User: The target is a DUF1540 domain-containing protein from Eubacteriales.

Target sequence: MSNVMCGATNCSYNQGHVCCANTIKVGGKAATSEESTCCASFLNRAVYSNLAEYTSMRGTSKEILCNVATCNYNSADHCSLDEIEVGGSSQTSFYTETDCLSFDKLS

Starting antibody Fv, numbered sequentially along each chain: VH: QVQLVQSGAEVKKPGASVKVSCKASGYTFTFYPNHWVRQAPGQGLEWMGYIAPFNVYTKYNEKFKGKATMTSDTSASTAYMELSSLRSDDTAVYYCARGDSDSYRTPAYWGQGTTVTVSS VL: DIVMTQSPSTLSASVGDRVTITCKASQSIKKFLAWYQQKPGKAPKLLISDASTLQSGVPSRFSGSGSGTEFTLTISSLQPDDFATYFCQQSRAYPFTFGQGTKLEIK

Co-folded model of the target and the binder:
């Protein structure tokens, strides 16, 4: 169970700056900085409606899947953090305009 | 109209505790984090942390872990901050603030402040 | 902690002047920067978020620019109401930190 704060308030899964998706997918396999990461679960609310109402997680996610192999917190394609933060705004139109603010480059 | 009204000034002795309240109105309380920021006399601003009431998520400035405890009462639309084991250098104005609509990490709408004075 | 350094510490100017206040971060904060105005005995007022986004109700003579480590608040034509102390604040990394302030005084 994971806490995900999210700035992309126009995401279908966002309610009150919190991600309500059951599973969150972080992309950016070879990212060297957070700008090259993204939330692949982003869905534009204007296109896909409000989906946060249909989840039972109440602002928690069951798991965070992550293909960012370059991130210090990636463990077997899962995020090892209990809490992540996702960048975006009310003007986010595509998933590539999001990023994982918790990214930490593997040393 | 977003409005945050804080509890009144407090004078405390060293070793005591104080609980500052911040009553919110004009918005859905659970949709925005409540930040706490302090300002010592004649000094700058210092971020203490925030609480997100929707999922009872708290983030503390490490400096204030163990000193400050942030809580909320959703039914009363009120955020609280308790300071324990007060010392003279805890004397400051303490502000609560609601996060911005697009930048939840940014304190946007501020209460009037609560002066806490710690003296022997 | 990310140190935010403002310059100048004090600025004397006349009504109608164009003034610039600079804020420098000890490491990149991307565009996670806000500007506040504070008058004696009052709470800070948010002017600008995300480096350049003007807040509702803030006069258009205020503008912000910059990214990374250097940021600028500009007031294009000072008004009597603008004499106050100005703070920058980063929200990229915890703990969020403020600059030490710039006091804008009437000449």
């Amino acid at each position: 169970m994971s806490n995900v704060m999210c700035g992309a308030t126009n995401c279908s899964y966002n309610q009150g700056h919190v991600c309500c998706a059951n599973t969150i997918k972080v992309g950016g396999k070879a990212a060297t900085s957070e700008e090259s990461t993204c939330c692949a679960s982003f869905l534009n609310r204007a296109v896909y409606s409000n989906l946060a109402e249909y989840t039972s997680m109440r602002g928690t996610s069951k798991e965070i899947l992550c293909n960012v192999a370059t991130c210090n917190y990636n463990s077997a394609d899962h995020c090892s953090l209990d809490e992540i933060e996702v960048g975006g705004s009310s003007q986010t139109s595509f998933y590539t305009e999001t990023d994982c603010l918790s990214f930490d480059k593997l040393s | 109209q977003v409005q945050l009204v804080q509890s009144g000034a407090e004078v405390k002795k060293p070793g005591a505790s104080v609980k500052v309240s911040c009553k919110a109105s004009g918005y859905t309380f659970t949709f925005y984090p409540n930040h706490w920021v302090r300002q010592a006399p004649g000094q700058g601003l210092e971020w203490m942390g925030y609480i997100a009431p929707f999922n009872v998520y708290t983030k503390y400035n490490e400096k204030f872990k163990g000193k400050a405890t942030m809580t909320s009462d959703t039914s009363a639309s009120t955020a609280y901050m308790e300071l324990s084991s007060l010392r003279s250098d805890d004397t400051a104005v303490y502000y609560c603030a609601r996060g911005d609509s697009d930048s939840y990490r940014t304190p946007a709408y501020w209460g009037q402040g609560t002066t806490v004075t710690v003296s022997s | 902690d990310i140190v935010m350094t403002q310059s100048p510490s004090t600025l004397s100017a006349s009504v109608g002047d164009r003034v610039t206040i600079t804020c420098k971060a000890s490491q990149s904060i991307k565009k996670f920067l806000a500007w506040y105005q504070q008058k004696p005995g009052k709470a800070p007022k948010l002017l600008i978020s995300d480096a350049s986004t003007l807040q509702s109700g803030v006069p258009s003579r205020f503008s912000g620019s910059g990214s990374g480590t250097e940021f600028t608040l500009t007031i294009s034509s000072l008004q009597p109401d603008d004499f106050a102390t100005y703070f920058c604040q980063q929200s990229r990394a915890y703990p969020f930190t403020f600059g030490q302030g710039t006091k804008l005084e009437i000449k």

Advisor: All structures and outcomes here are computed predictions, plausible but unconfirmed by measurement.

User: What does H:Y50K + L:R92Y + L:Y94R do as a first step?

Advisor: Predicted affinity is far lower. In the starting antibody, L:R92 forms a salt bridge with target E34, L:Y94 hydrogen-bonds to target E85, and H:Y50 grazes target M5 and E85. The variant cannot be placed reliably, so its contacts, and each replacement's share of the loss, are unknown.

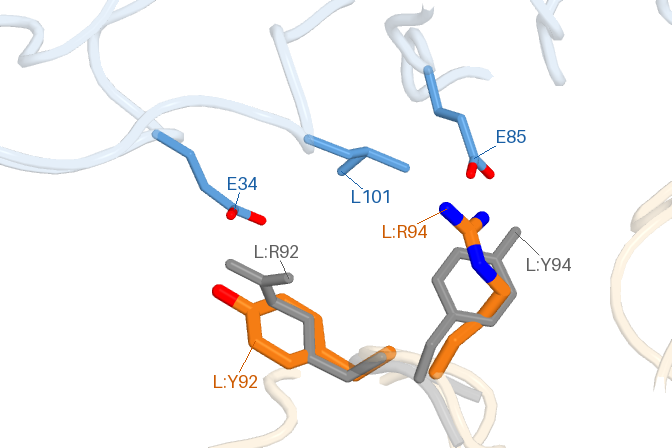
L:Y94R + L:R92Y is overlaid on the earlier pose near target E34, E85 and L101, with old side chains gray, new ones orange and target residues blue. These views use one predicted model apiece and draw its polar contacts as dashes; a bond that most other predictions lack is treated as absent in the text.

User: What about H:D102L + H:Y104H?

Advisor: This pair gives much lower predicted affinity and no dependable pose. In the parent sequence, H:D102 hydrogen-bonds to target S90, while H:Y104 lies against target M5, C6, G7 and H17 and hydrogen-bonds to E85. Leucine's side chain cannot hydrogen-bond and histidine has a shorter reach than tyrosine, so either could contribute.

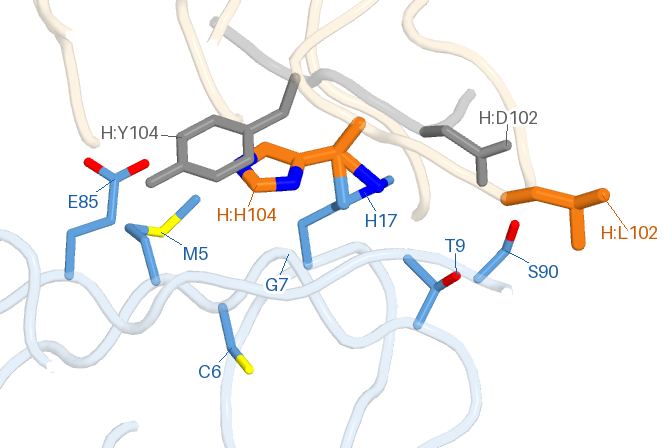
H:D102L + H:Y104H is shown with target M5, H17, E85 and S90.

User: And H:R105Q alone?

Advisor: Predicted affinity is far lower. H:R105 forms a salt bridge with target E85, and with glutamine no convincing complex emerges. Glutamine is polar but neutral, which suggests that the positive charge matters here.

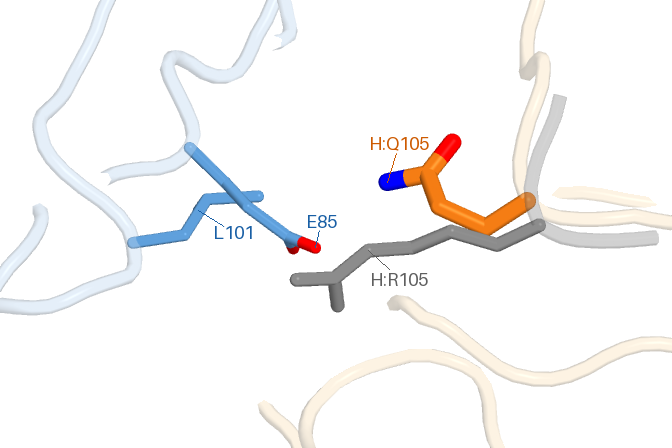
H:R105Q is shown beside target E85 and L101.

User: How does H:S101Y + L:R92K fare?

Advisor: Its predicted affinity is higher, and it becomes the parent sequence. In CDR-H3, H:Y101 keeps serine's backbone hydrogen bond to target H17, adds packing against T9 and S90, and hydrogen-bonds to T9. L:K92 preserves the salt bridge to target E34. Elsewhere, H:Y57 shifts its hydrogen bond from target E83 to E85, and H:N55 loses its bond to target N3. The ring's wider coverage plausibly helps, though neither replacement is tested alone.

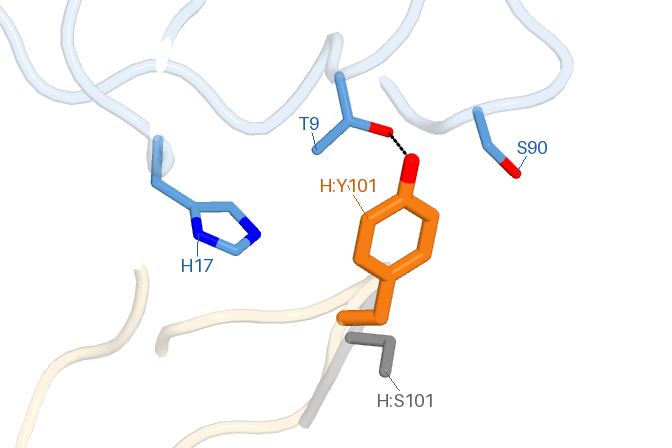
H:S101Y is shown with target T9, H17 and S90.

User: What happens with H:Y104R + L:Y94F?

Advisor: Predicted affinity ends up far lower, and the binding geometry is uncertain. Both tyrosines hydrogen-bond to target E85 in the parent sequence. L:F94 lacks the necessary hydroxyl, and H:R104 gives up the ring lying against target M5, C6, G7 and H17. Either loss could be responsible.

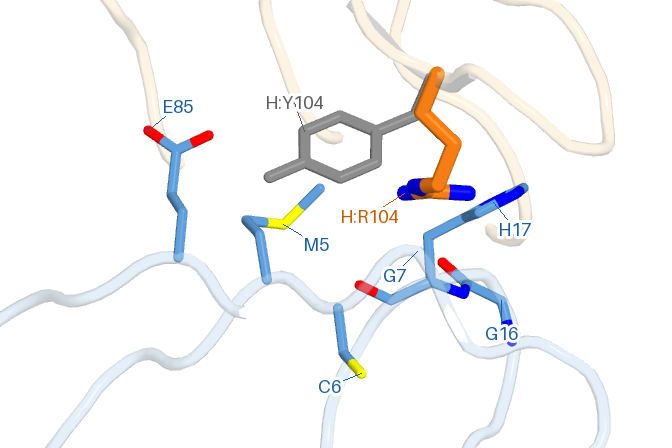
H:Y104R is overlaid on the earlier pose near target M5, H17 and E85.

User: And H:T30F + H:N55H + L:K30F?

Advisor: The result is much lower predicted affinity, without a trustworthy pose. Beforehand, H:T30 only brushes target G16, H:N55 rests on target V18, and L:K30 forms salt bridges with target E34, E35 and D99. Putting a neutral ring opposite that acidic patch is a likely cost, although the other replacements may contribute.

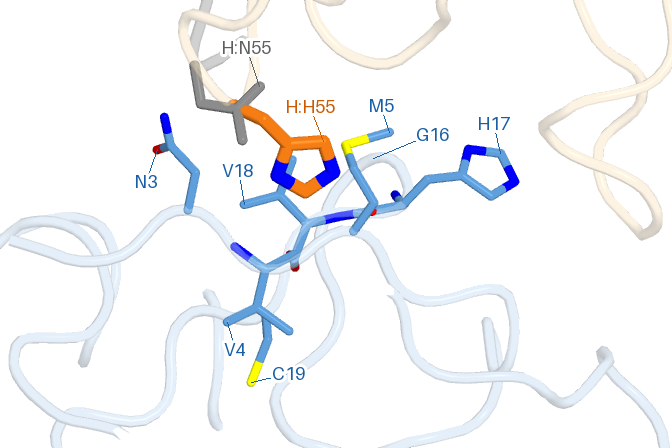
H:N55H is overlaid on the earlier pose near target N3, M5 and V18.

User: What does H:Y50K do by itself?

Advisor: It leaves predicted affinity far lower. H:Y50 makes only glancing contact with target E85 and the variant has no reliable placement, so contacts do not explain the drop. The ring may support neighboring binder residues.

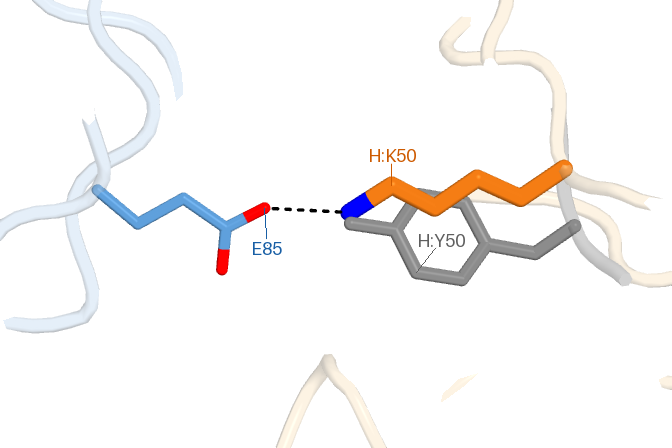
H:Y50K is shown beside target E85.

User: How about H:N55G + H:D102Y?

Advisor: Predicted affinity is much lower, with the complex unresolved. H:N55 ordinarily touches target V18, and H:D102 hydrogen-bonds to both the backbone and side chain of target S90. Glycine offers no side chain for packing, while tyrosine may be too bulky for aspartate's place.

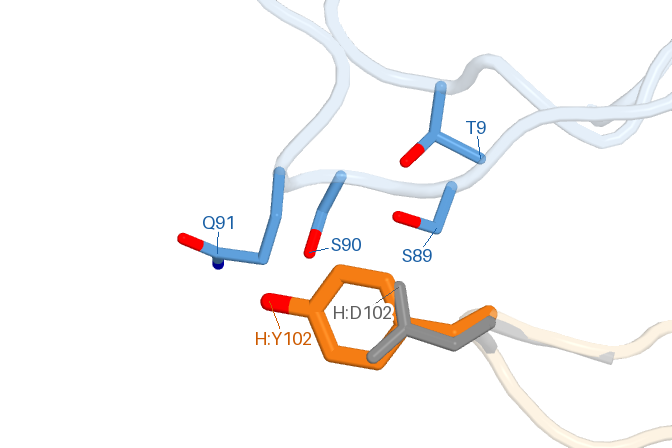
H:D102Y is overlaid on the earlier pose near target T9, S89, S90 and Q91.

User: What comes of H:Y57H + H:Y104R?

Advisor: This step also has far lower predicted affinity. In the parent sequence, H:Y57 covers target N3, M5, E83 and E85, and both tyrosines contact target M5 and hydrogen-bond to E85. The new contacts cannot be assigned, but replacing both rings probably disrupts that shared surface.

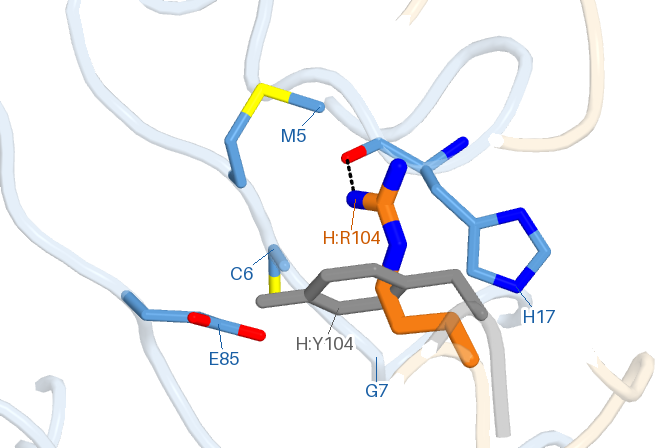
H:Y104R is shown with target M5, C6, G7, H17 and E85.

User: And L:K30R?

Advisor: Predicted affinity is higher, so this replacement joins the parent sequence. L:R30 retains lysine's salt bridges to target E34, E35 and D99 and packs against E34 as well as E35. H:D102 also gains contact with target S89. Arginine's broad, charged tip probably spans the clustered carboxylates better.

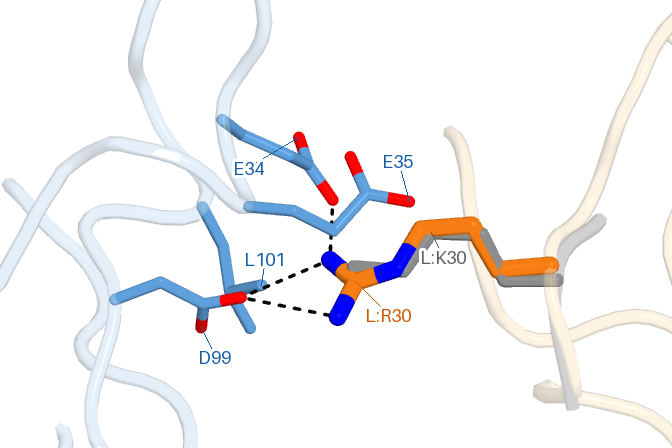
L:K30R is shown with target E34, E35, D99 and L101.

User: What is the effect of H:T30Y + H:F54W?

Advisor: The pair has lower predicted affinity. H:Y30, like threonine, merely skims target G16. H:W54 keeps phenylalanine's contacts with target Q15, V18 and C20 but trades packing against R58 for a hydrogen bond to its backbone. H:N55 regains its bond to target N3. The larger ring may fit less well, but its effect is not isolated.

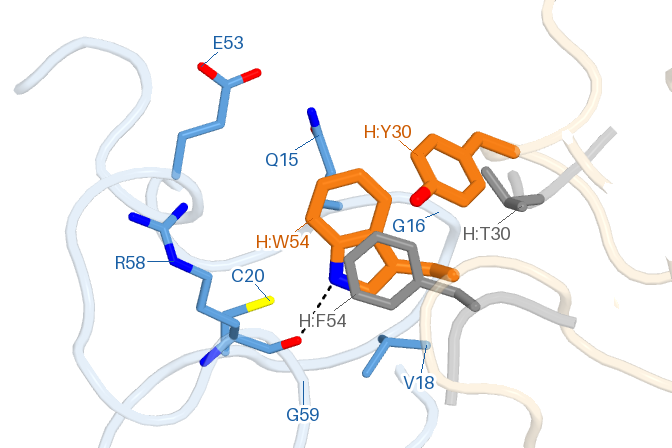
H:T30Y + H:F54W is shown with target Q15, G16, V18, C20 and R58.

User: How does H:Y104H + H:R105F compare?

Advisor: Predicted affinity is far lower, and no credible pose remains. Both original residues engage target E85, H:Y104 by a hydrogen bond and H:R105 by a salt bridge. Losing the charge could suffice, judging from H:R105Q.

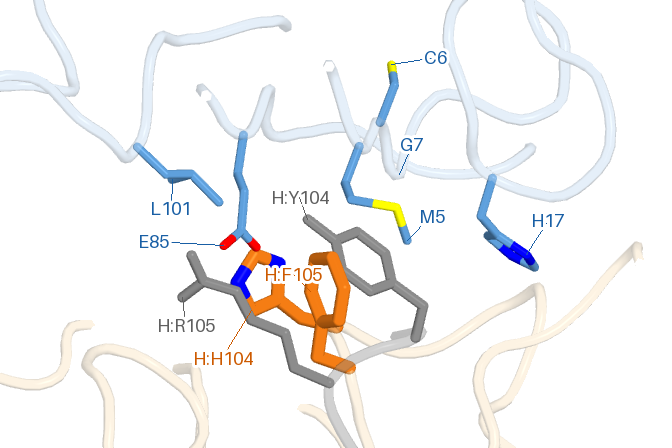
H:Y104H + H:R105F is overlaid on the earlier pose near target M5, H17, E85 and L101.

User: What about H:P107I + L:A93Y?

Advisor: Here predicted affinity is lower. Neither position consistently touches the target before or after, so the effect is presumably indirect, perhaps through loop shape. H:F31 loses its packing against target Q15 and G16, as does H:D102 against target S89, while H:Y50 gains contact with target M5 and H:N55 bonds to target N3.

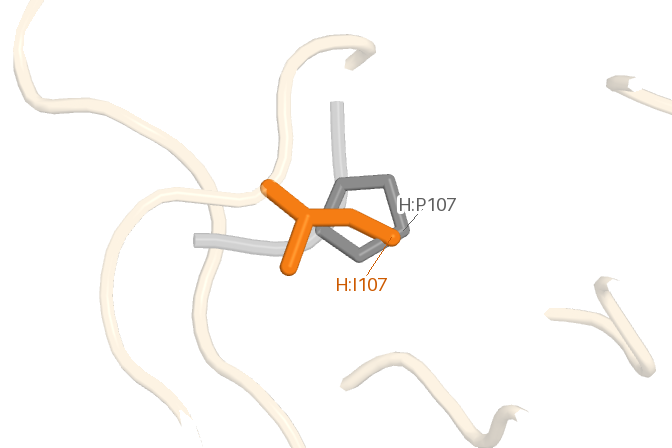
H:P107I is shown with no target residue close enough to draw.

User: And H:F31D + H:P33V + H:V56G?

Advisor: Predicted affinity comes out higher, and all three enter the parent sequence. H:D31 exchanges phenylalanine's packing against target Q15 and G16 for a hydrogen bond to Q15, keeping the backbone bond to H17. H:V33 lightly touches target M5 and H17, whereas proline has no lasting contact; neither H:V56 nor H:G56 has any.

Nearby, H:F54 and H:N55 gain backbone-mediated hydrogen bonds with target R58, and H:N55 bonds to target N3. H:Y32 loses contact with target H17, and H:Y101 its bond to target T9. Glycine may let CDR-H2 settle closer, but the credit belongs to the combination.

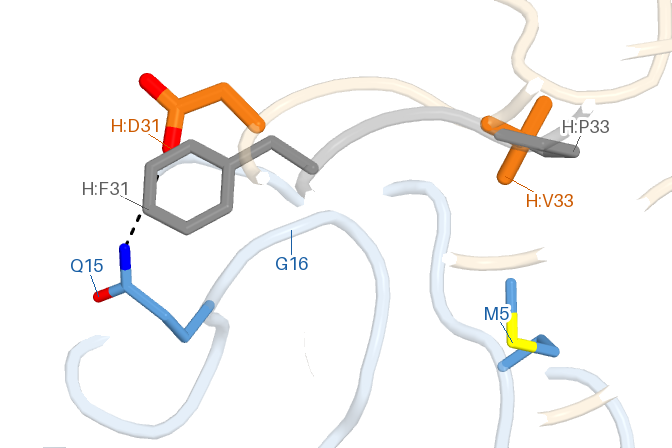
H:F31D + H:P33V is shown with target M5, Q15 and G16.

User: What does H:N55T + H:Y57Q + H:Y104L do?

Advisor: It gives lower predicted affinity. H:T55 still touches target V18 and R58 but loses the hydrogen bonds to N3 and R58. H:Q57 keeps only target N3, giving up M5 and E83. H:L104 keeps only target H17, giving up M5, C6, G7 and the E85 bond. Extra packing by H:R105 against target E85 and L101 apparently cannot compensate.

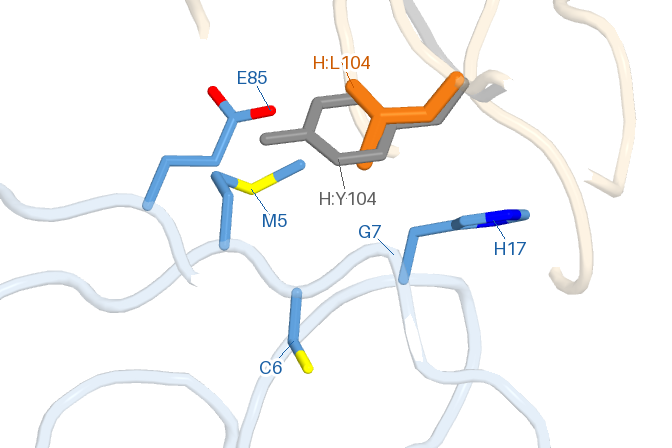
H:Y104L is shown with target M5, C6, G7, H17 and E85.

User: Which design is best overall?

Advisor: The one carrying H:F31D + H:P33V + H:V56G + H:S101Y + L:K30R + L:R92K. Its predicted affinity is far higher than the starting antibody's, and its interface is modelled with confidence.

Its sequence: VH: QVQLVQSGAEVKKPGASVKVSCKASGYTFTDYVNHWVRQAPGQGLEWMGYIAPFNGYTKYNEKFKGKATMTSDTSASTAYMELSSLRSDDTAVYYCARGDYDSYRTPAYWGQGTTVTVSS VL: DIVMTQSPSTLSASVGDRVTITCKASQSIRKFLAWYQQKPGKAPKLLISDASTLQSGVPSRFSGSGSGTEFTLTISSLQPDDFATYFCQQSKAYPFTFGQGTKLEIK

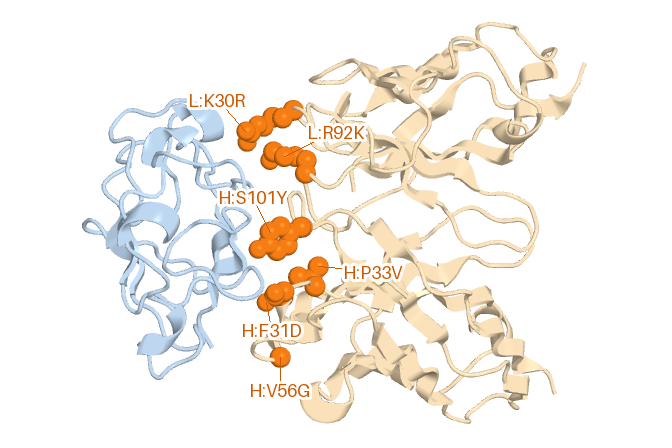
The whole final complex shows the target in pale blue, the binder in pale orange and side chains that differ from the start as orange spheres.

User: What does this target want from a binder?

Advisor: The predictions favor positive charge facing two acidic sites. Target E85 takes a salt bridge from H:R105, with hydrogen bonds from H:Y104 and L:Y94. The target's E34, E35 and D99 patch prefers L:R30 to lysine, with L:K92 also pairing with E34.

They also favor aromatic coverage: H:Y57 and H:Y104 around target M5, H:F54 against target V18, C20 and R58, and H:Y101 over target T9 and S90. Short polar side chains supply hydrogen bonds, with H:D31, H:N55 and H:D102 reaching target Q15, N3 and S90 respectively.

The clearest things to avoid are neutralizing H:R105 and putting lysine in place of H:Y50, despite its modest contact. Evidence from combined replacements also argues against removing the charge of L:R30, enlarging H:D102 or H:F54, and replacing the tyrosines around target M5 and E85.